Mutations in a minibinder against a Mogibacterium single-strand binding protein

An arginine on a loop of the target meets the binder through a salt bridge, a hydrogen bond and side-chain packing. The target is a single-strand binding family protein from Mogibacterium, possibly one domain of it, and the binder is a helical minibinder of 72 residues. All structures and outcomes here are computed, and none is measured.

Target sequence: MNISSKQEARVFDVKKAENRKNTVSARISTYEGKTKDEKAKYSSWNAAFVGDAYDKATELENKDKIILTNAKVENNYDKEKEKLYLNVTIFDFELLGEDE

Starting binder sequence: QSFEEARQEVLRLAEQYRVAFRAGDKAEAKRFMEQINDLQDQFPALYYDYEVQMALFQLDQLEEDYAEEQNN

A model of the two together, with the target as the first chain:
């Protein structure tokens, strides 16, 4: 994730959260540059859209492109499961047009 | 009840949810989530609180992990 710029992402598995009110969940993919072989690298993150982003996210569809304008990134280490969770809580974003 | 008191109560309920869920008491975990939802209804500003929303996001991952285990 590039801290000094607006971060582009593509959304997948967009759905309203079942147990939480006013929350949209998704996975997001961020471009991280190219390998030495000129292949694109992507990171995958768990995302939740809350606050003002919830209202906007209800219209999101899979494969939509967005720009994160207010988001918090957290890793959460669960010692009992020995599992690291990569969470992005999104409070605001801009929808990019569908460019094909 | 003030916004700050409600915010702290949501954080306490989130920890109680985690403990109950890990203990396998899904009914009790659900009751804690219902109380969290009720507090957010009373204090809509909580949907904009970074600490609260990040703590609640961590709870979603307990549910997703459990669902994956049941489907595998």
């Amino acid at each position: 994730m590039n801290i000094s710029s607006k971060q582009e992402a593509r959304v997948f598995d967009v759905k309203k959260a079942e147990n939480r009110k006013n929350t949209v969940s998704a996975r997001i993919s961020t471009y991280e540059g190219k390998t030495k072989d000129e292949k694109a690298k992507y990171s995958s993150w768990n995302a939740a859209f809350v606050g003002d982003a919830y209202d906007k996210a209800t219209e999101l569809e899979n494969k939509d492109k967005i720009i994160l304008t207010n988001a918090k990134v957290e890793n959460n280490y669960d010692k009992e499961k020995e599992k690291l969770y990569l969470n992005v809580t999104i409070f605001d974003f801009e929808l990019l047009g569908e460019d094909e | 009840q003030s916004f700050e008191e409600a915010r702290q109560e949501v954080l306490r309920l989130a920890e109680q949810y985690r403990v109950a869920f890990r203990a396998g008491d899904k009914a009790e975990a659900k009751r804690f989530m219902e109380q969290i939802n009720d507090l957010q209804d009373q204090f809509p500003a909580l949907y904009y609180d970074y600490e609260v929303q990040m703590a609640l996001f961590q709870l979603d991952q307990l549910e997703e992990d459990y669902a994956e285990e049941q489907n595998n």

The binder's fourth helix runs past that arginine, Arg20, and across the target's strands, while its second and third helices mostly meet nearby loops. Each variant mutates the working design, the best binder so far, and is compared with it. Mutations are carried forward only where stated.

The first variant combines Tyr50Leu and Gln58Arg in the fourth helix. Tyr50 hydrogen-bonds to target Asn70 and rests against Lys72 and Phe91, while Gln58 hydrogen-bonds to target Glu74 and touches Asn76. Predicted affinity is about the same. Leucine keeps the packing without the hydrogen bond, and arginine forms a salt bridge with Glu74. The mutations may each be neutral, or they may offset one another.

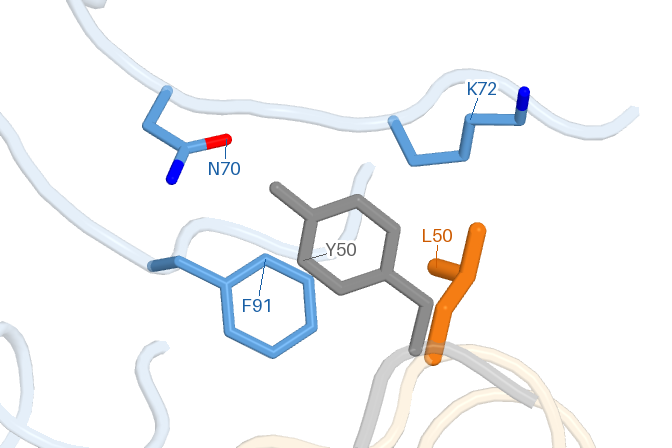
Tyr50Leu is shown with the old side chain in gray, the new one in orange, and target Asn70, Lys72 and Phe91 in blue. The close-ups each come from a single predicted structure, whose polar contacts are dashed; the discussion ignores those that don't recur across predictions.

Tyr47Phe removes the hydroxyl from a third-helix residue that hydrogen-bonds to target Asn22 and, backbone to backbone, to Gly51. Computed binding holds steady. Phenylalanine loses both bonds but lies against target Lys21 and Asn22, suggesting that ring packing is sufficient here.

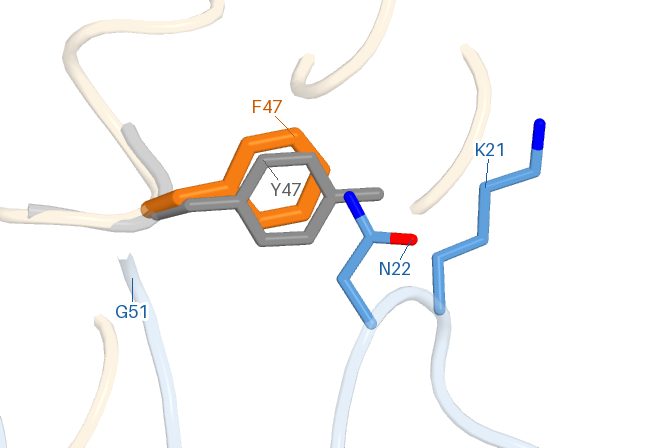
Tyr47Phe is shown with target Lys21, Asn22 and Gly51.

Phe57Asn replaces a fourth-helix ring that covers target strand residues Asn46, Ala47, Ala48, Asn87 and Val88. There is little change in predicted affinity. Asparagine hydrogen-bonds to target Thr89 and the Val88 backbone, which may compensate for the lost packing.

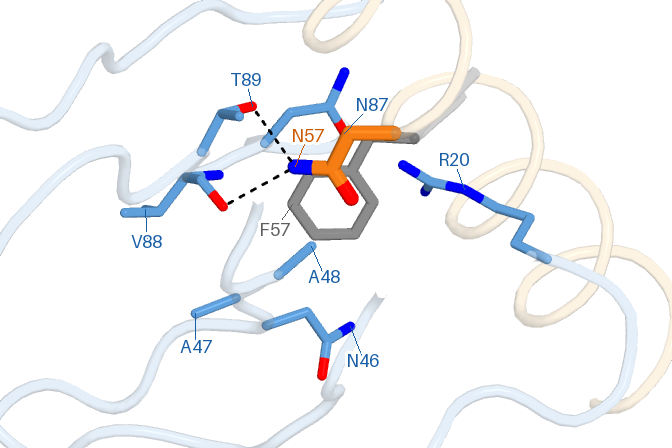
Phe57Asn appears beside target Ala48, Asn87, Val88 and Thr89.

Near the end of the fourth helix, Glu68Ala shortens a side chain that only grazes target Lys83. Computed binding is essentially unchanged. Alanine makes no lasting contact, and the glutamate probably contributes little in this design.

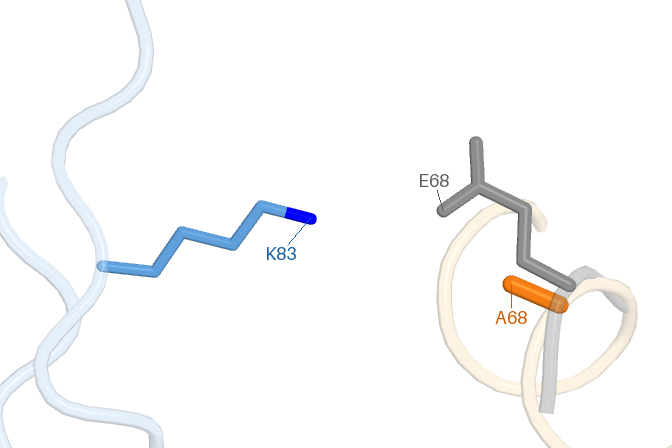
Glu68Ala is shown with target Lys83.

Gln61Asn removes one methylene from a fourth-helix residue that leans on target Tyr85 and hydrogen-bonds to Asn87. Predicted affinity is higher, and this becomes the working design. Asn61 keeps both contacts and adds a hydrogen bond to target Asn76, while binder Arg22 gains a salt bridge to target Glu80. An amide both donates and accepts hydrogen bonds, and the shorter one seems better placed to bridge the target's asparagines.

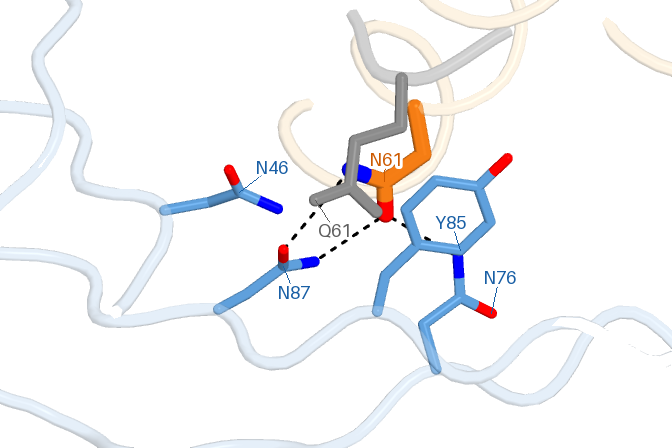
Gln61Asn sits among target Asn46, Asn76, Tyr85 and Asn87.

Tyr50Trp enlarges the ring that contacts target Asn70, Lys72 and Phe91. Computed binding stays level. Tryptophan retains the packing against Lys72 and Phe91 but not the hydrogen bond to Asn70, which therefore appears dispensable.

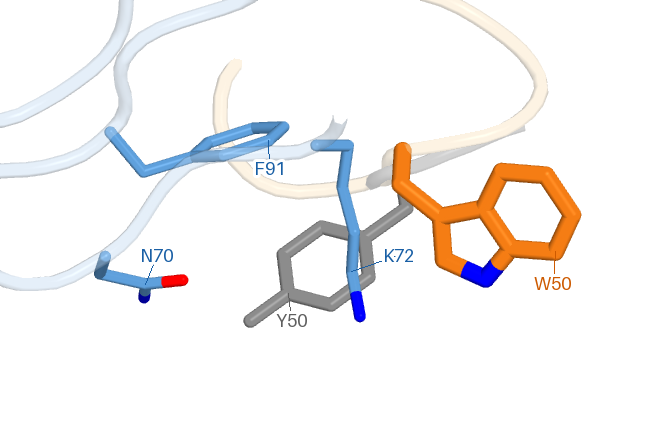
Tyr50Trp is shown with target Asn70, Lys72 and Phe91.

Phe57Ser puts a small polar side chain in place of the ring over target Ala48 and its neighbours. Predicted affinity is much as before. Serine hydrogen-bonds to target Arg20 and Thr89, and binder Glu64 gains a hydrogen bond to target Asn46. New polar contacts again seem to balance the missing ring.

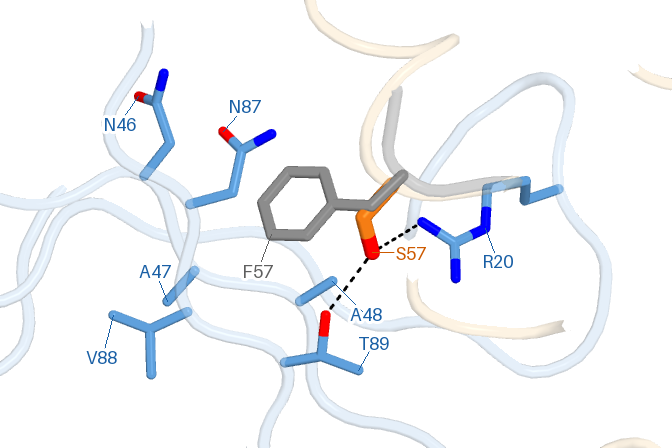
Phe57Ser appears with target Arg20, Asn46, Ala48 and Thr89.

Asn61Ser shortens the residue that links target Asn76 and Asn87 and touches Tyr85. Computed binding goes down. Serine still meets Tyr85 but makes neither hydrogen bond, probably because its hydroxyl cannot span the gap as the amide does.

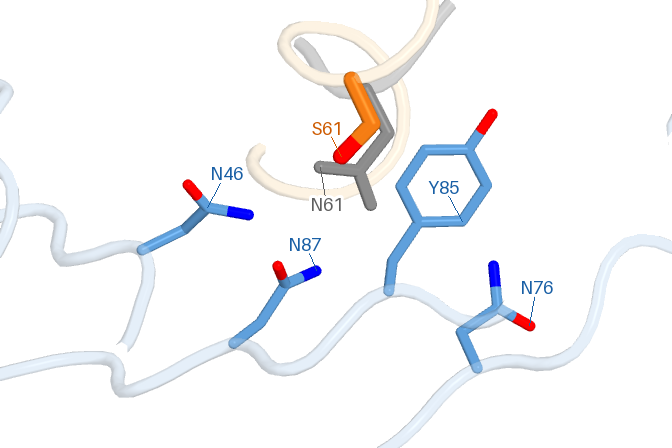
Asn61Ser is shown with target Asn76, Tyr85 and Asn87.

Phe57Tyr adds a hydroxyl to the ring lying on target Asn46, Ala47, Ala48, Asn87 and Val88. The result is lower predicted affinity. Tyrosine keeps that packing and adds hydrogen bonds to the backbone of Asn46 and Ala47, so the contacts do not explain the loss. The cost of stripping water from the hydroxyl is one possibility.

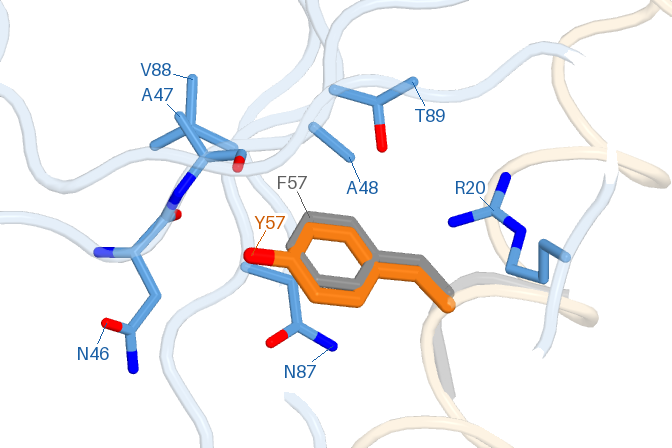
Phe57Tyr lies beside target Asn46, Ala47, Ala48, Asn87 and Val88.

In the fourth helix, Gln53Phe replaces a residue that hydrogen-bonds to target Arg20 and fits against Val50 and Phe91. Computed binding goes down sharply. The binder can no longer be placed reliably on the target, so new contacts cannot be assigned. A rigid ring cannot supply the amide's hydrogen bond and may also crowd the site.

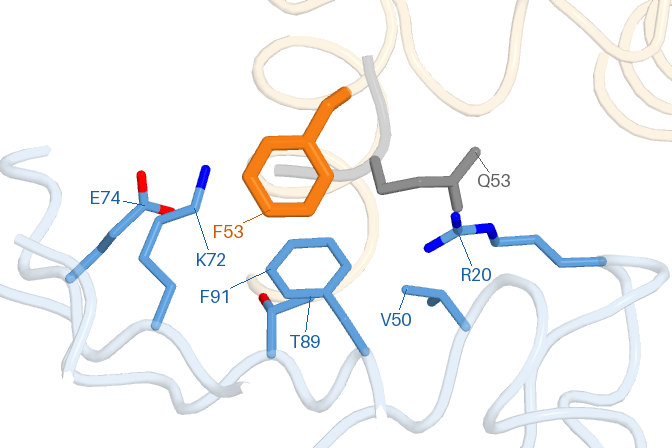
Gln53Phe is shown with target Arg20, Val50 and Phe91.

Glu69Gln neutralizes a residue near the binder's C-terminus that forms a salt bridge with target Lys81. Predicted affinity hardly moves. Glutamine finds no stable partner, suggesting that this peripheral ion pair is worth little.

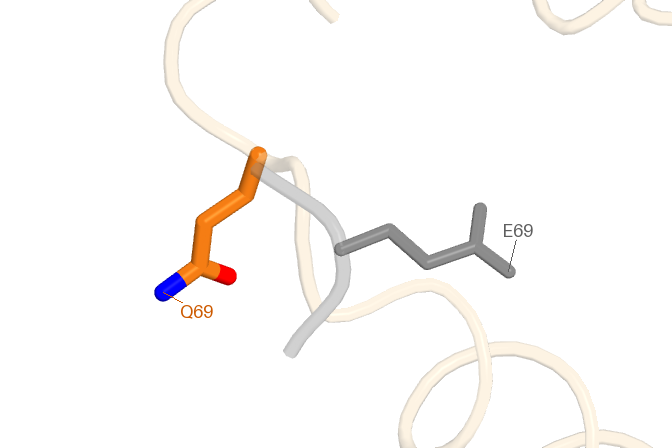
Glu69Gln is shown with the old binder overlaid on the new pose and no target residue near enough to draw.

Met33Gln alters a second-helix residue that rests on target Asn19 and Arg20. Predicted affinity is far lower, and the modelled complex has no dependable arrangement. Glutamine is similar in length to methionine but polar, so the loss may reflect a need for nonpolar packing against this loop.

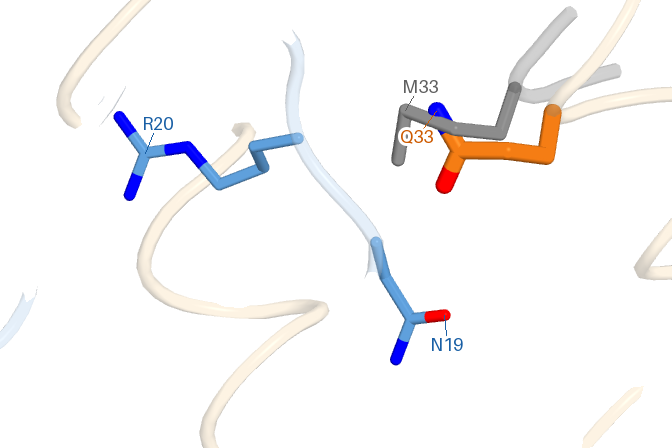
Met33Gln appears with target Asn19 and Arg20.

Gln58Arg is now made alone, in a working design where Gln58 only rests against target Asn76. Computed binding goes up, and the mutation is kept alongside Asn61. Arginine preserves that contact and adds a salt bridge to target Glu74. Its length and positive charge probably suit this acidic spot on the strand.

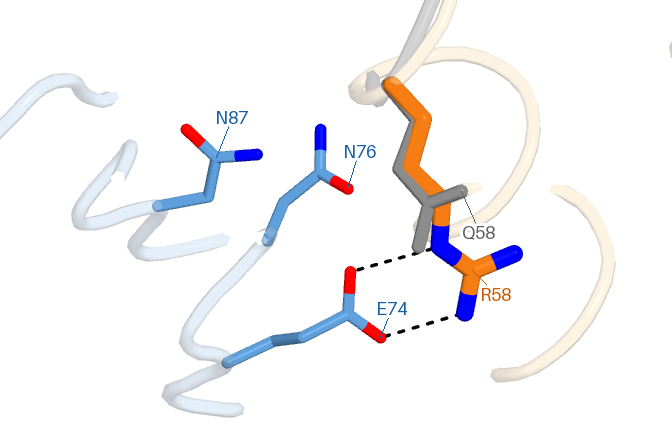
Gln58Arg is shown with target Glu74, Asn76 and Asn87.

Glu64Trp places a large ring at a fourth-helix position that just brushes target Asn46 and Tyr85. No clear change in predicted affinity follows. Tryptophan settles against Asn46, a contact apparently too marginal to matter.

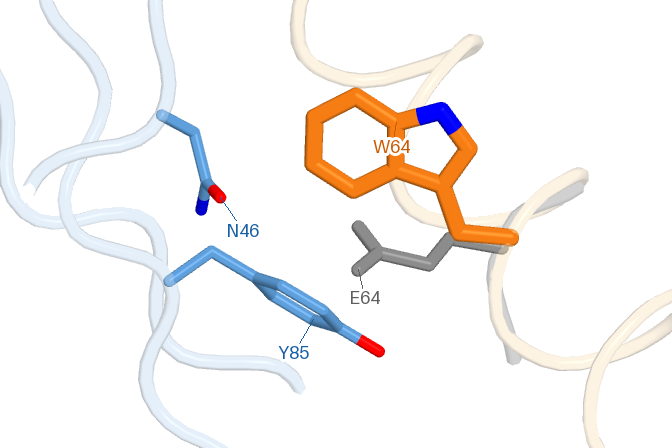
Glu64Trp appears beside target Asn46 and Tyr85.

Tyr47Asn and Phe57Ile together replace the ring that hydrogen-bonds to target Asn22 and the ring covering the strands around target Ala48. Computed binding goes down. Asn47 touches Asn22 and makes a backbone hydrogen bond with target Gly51, while Ile57 reaches only target Ala48 and Asn87. Binder Gln53 also loses its hydrogen bond to target Arg20. Reduced packing without enough polar compensation is a plausible cause, but neither mutation can be singled out.

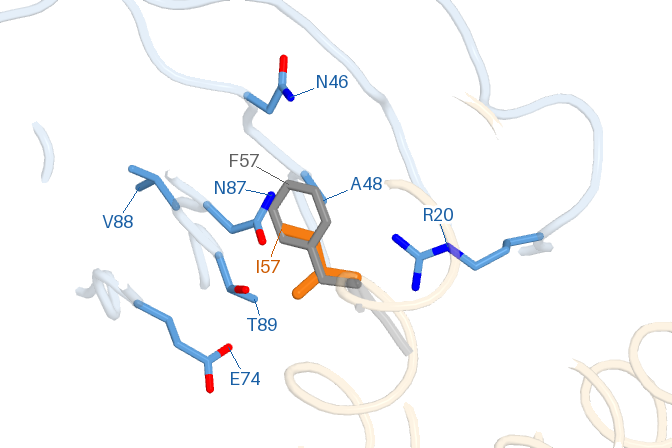
Phe57Ile is shown with target Arg20, Asn46, Ala48, Asn87 and Val88.

Asn61Gln restores the starting residue where asparagine contacts target Asn76, Tyr85 and Asn87. This gives a much lower predicted affinity. Glutamine keeps Tyr85 and Asn87 but loses the Asn76 hydrogen bond, and binder Glu68 loses a salt bridge to target Lys83. The drop exceeds the earlier gain from Gln61Asn, hinting that Arg58, which also touches Asn76, benefits from having the shorter amide nearby.

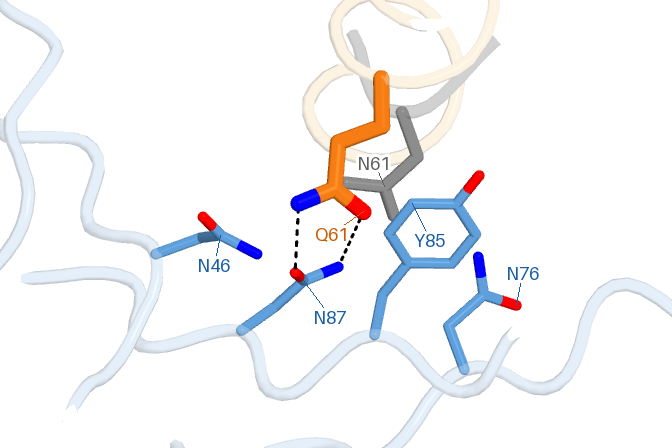
Asn61Gln sits among target Asn46, Asn76, Tyr85 and Asn87.

Gln53Leu is paired with Arg58Asn. Gln53 contacts target Arg20, Val50 and Phe91, and Arg58 contacts target Glu74 and Asn76. Computed binding goes down steeply, leaving the binder's placement uncertain. Leucine cannot make the hydrogen bond to Arg20 and asparagine cannot form the salt bridge to Glu74, so either or both may be responsible.

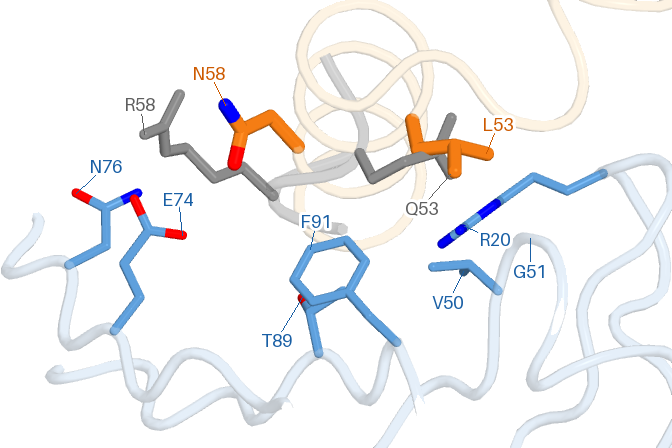
Gln53Leu and Arg58Asn are shown with target Arg20, Val50, Glu74, Asn76 and Phe91.

Met54Arg and Glu63Ile both lie in the fourth helix, where Met54 rests against target Lys72 and Glu74, and Glu63 scarcely reaches target Asn19. Predicted affinity is higher, and both are kept. Arg54 forms a salt bridge with Glu74, and Ile63 packs against Asn19. Nearby contacts shift: binder Tyr50 gains target Thr89, for example, while binder Met33 loses target Arg20. Better charge pairing, added packing on the loop, or both may account for the gain.

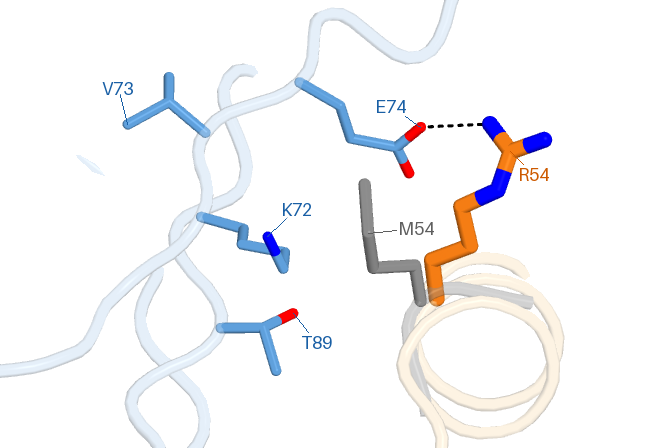
Met54Arg is shown with target Lys72, Val73, Glu74 and Thr89.

The best design overall carries Met54Arg, Gln58Arg, Gln61Asn and Glu63Ile. Its predicted affinity is far higher than that of the starting binder, and its interface is modelled with confidence.

Final binder sequence: QSFEEARQEVLRLAEQYRVAFRAGDKAEAKRFMEQINDLQDQFPALYYDYEVQRALFRLDNLIEDYAEEQNN

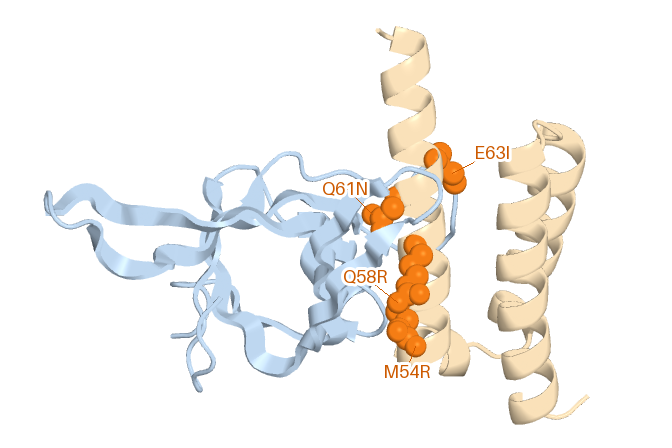
The final complex is shown with the target in pale blue, the binder in pale orange and the mutated side chains as orange spheres.

Against this target, the predictions favor a helix whose polar side chains match the strands in length and charge. Binder position 61 does best with asparagine, which links target Asn76 and Asn87. Arginine at 58 pairs with target Glu74, as does arginine at 54, although the latter's benefit is seen only together with isoleucine at 63. At the target's Asn19 and Arg20 loop, the predictions favor keeping a hydrogen-bonding glutamine at binder position 53 and a nonpolar methionine at 33.

Binder position 57 accepts either phenylalanine for packing or a small polar residue that hydrogen-bonds to target Thr89. Positions 47 and 50 accept the other aromatic rings tried, and 64, 68 and 69 are indifferent to the mutations made there. The changes to avoid, on predicted affinity, are serine or glutamine at 61, phenylalanine at 53, glutamine at 33, tyrosine at 57, and the pairs Tyr47Asn with Phe57Ile and Gln53Leu with Arg58Asn.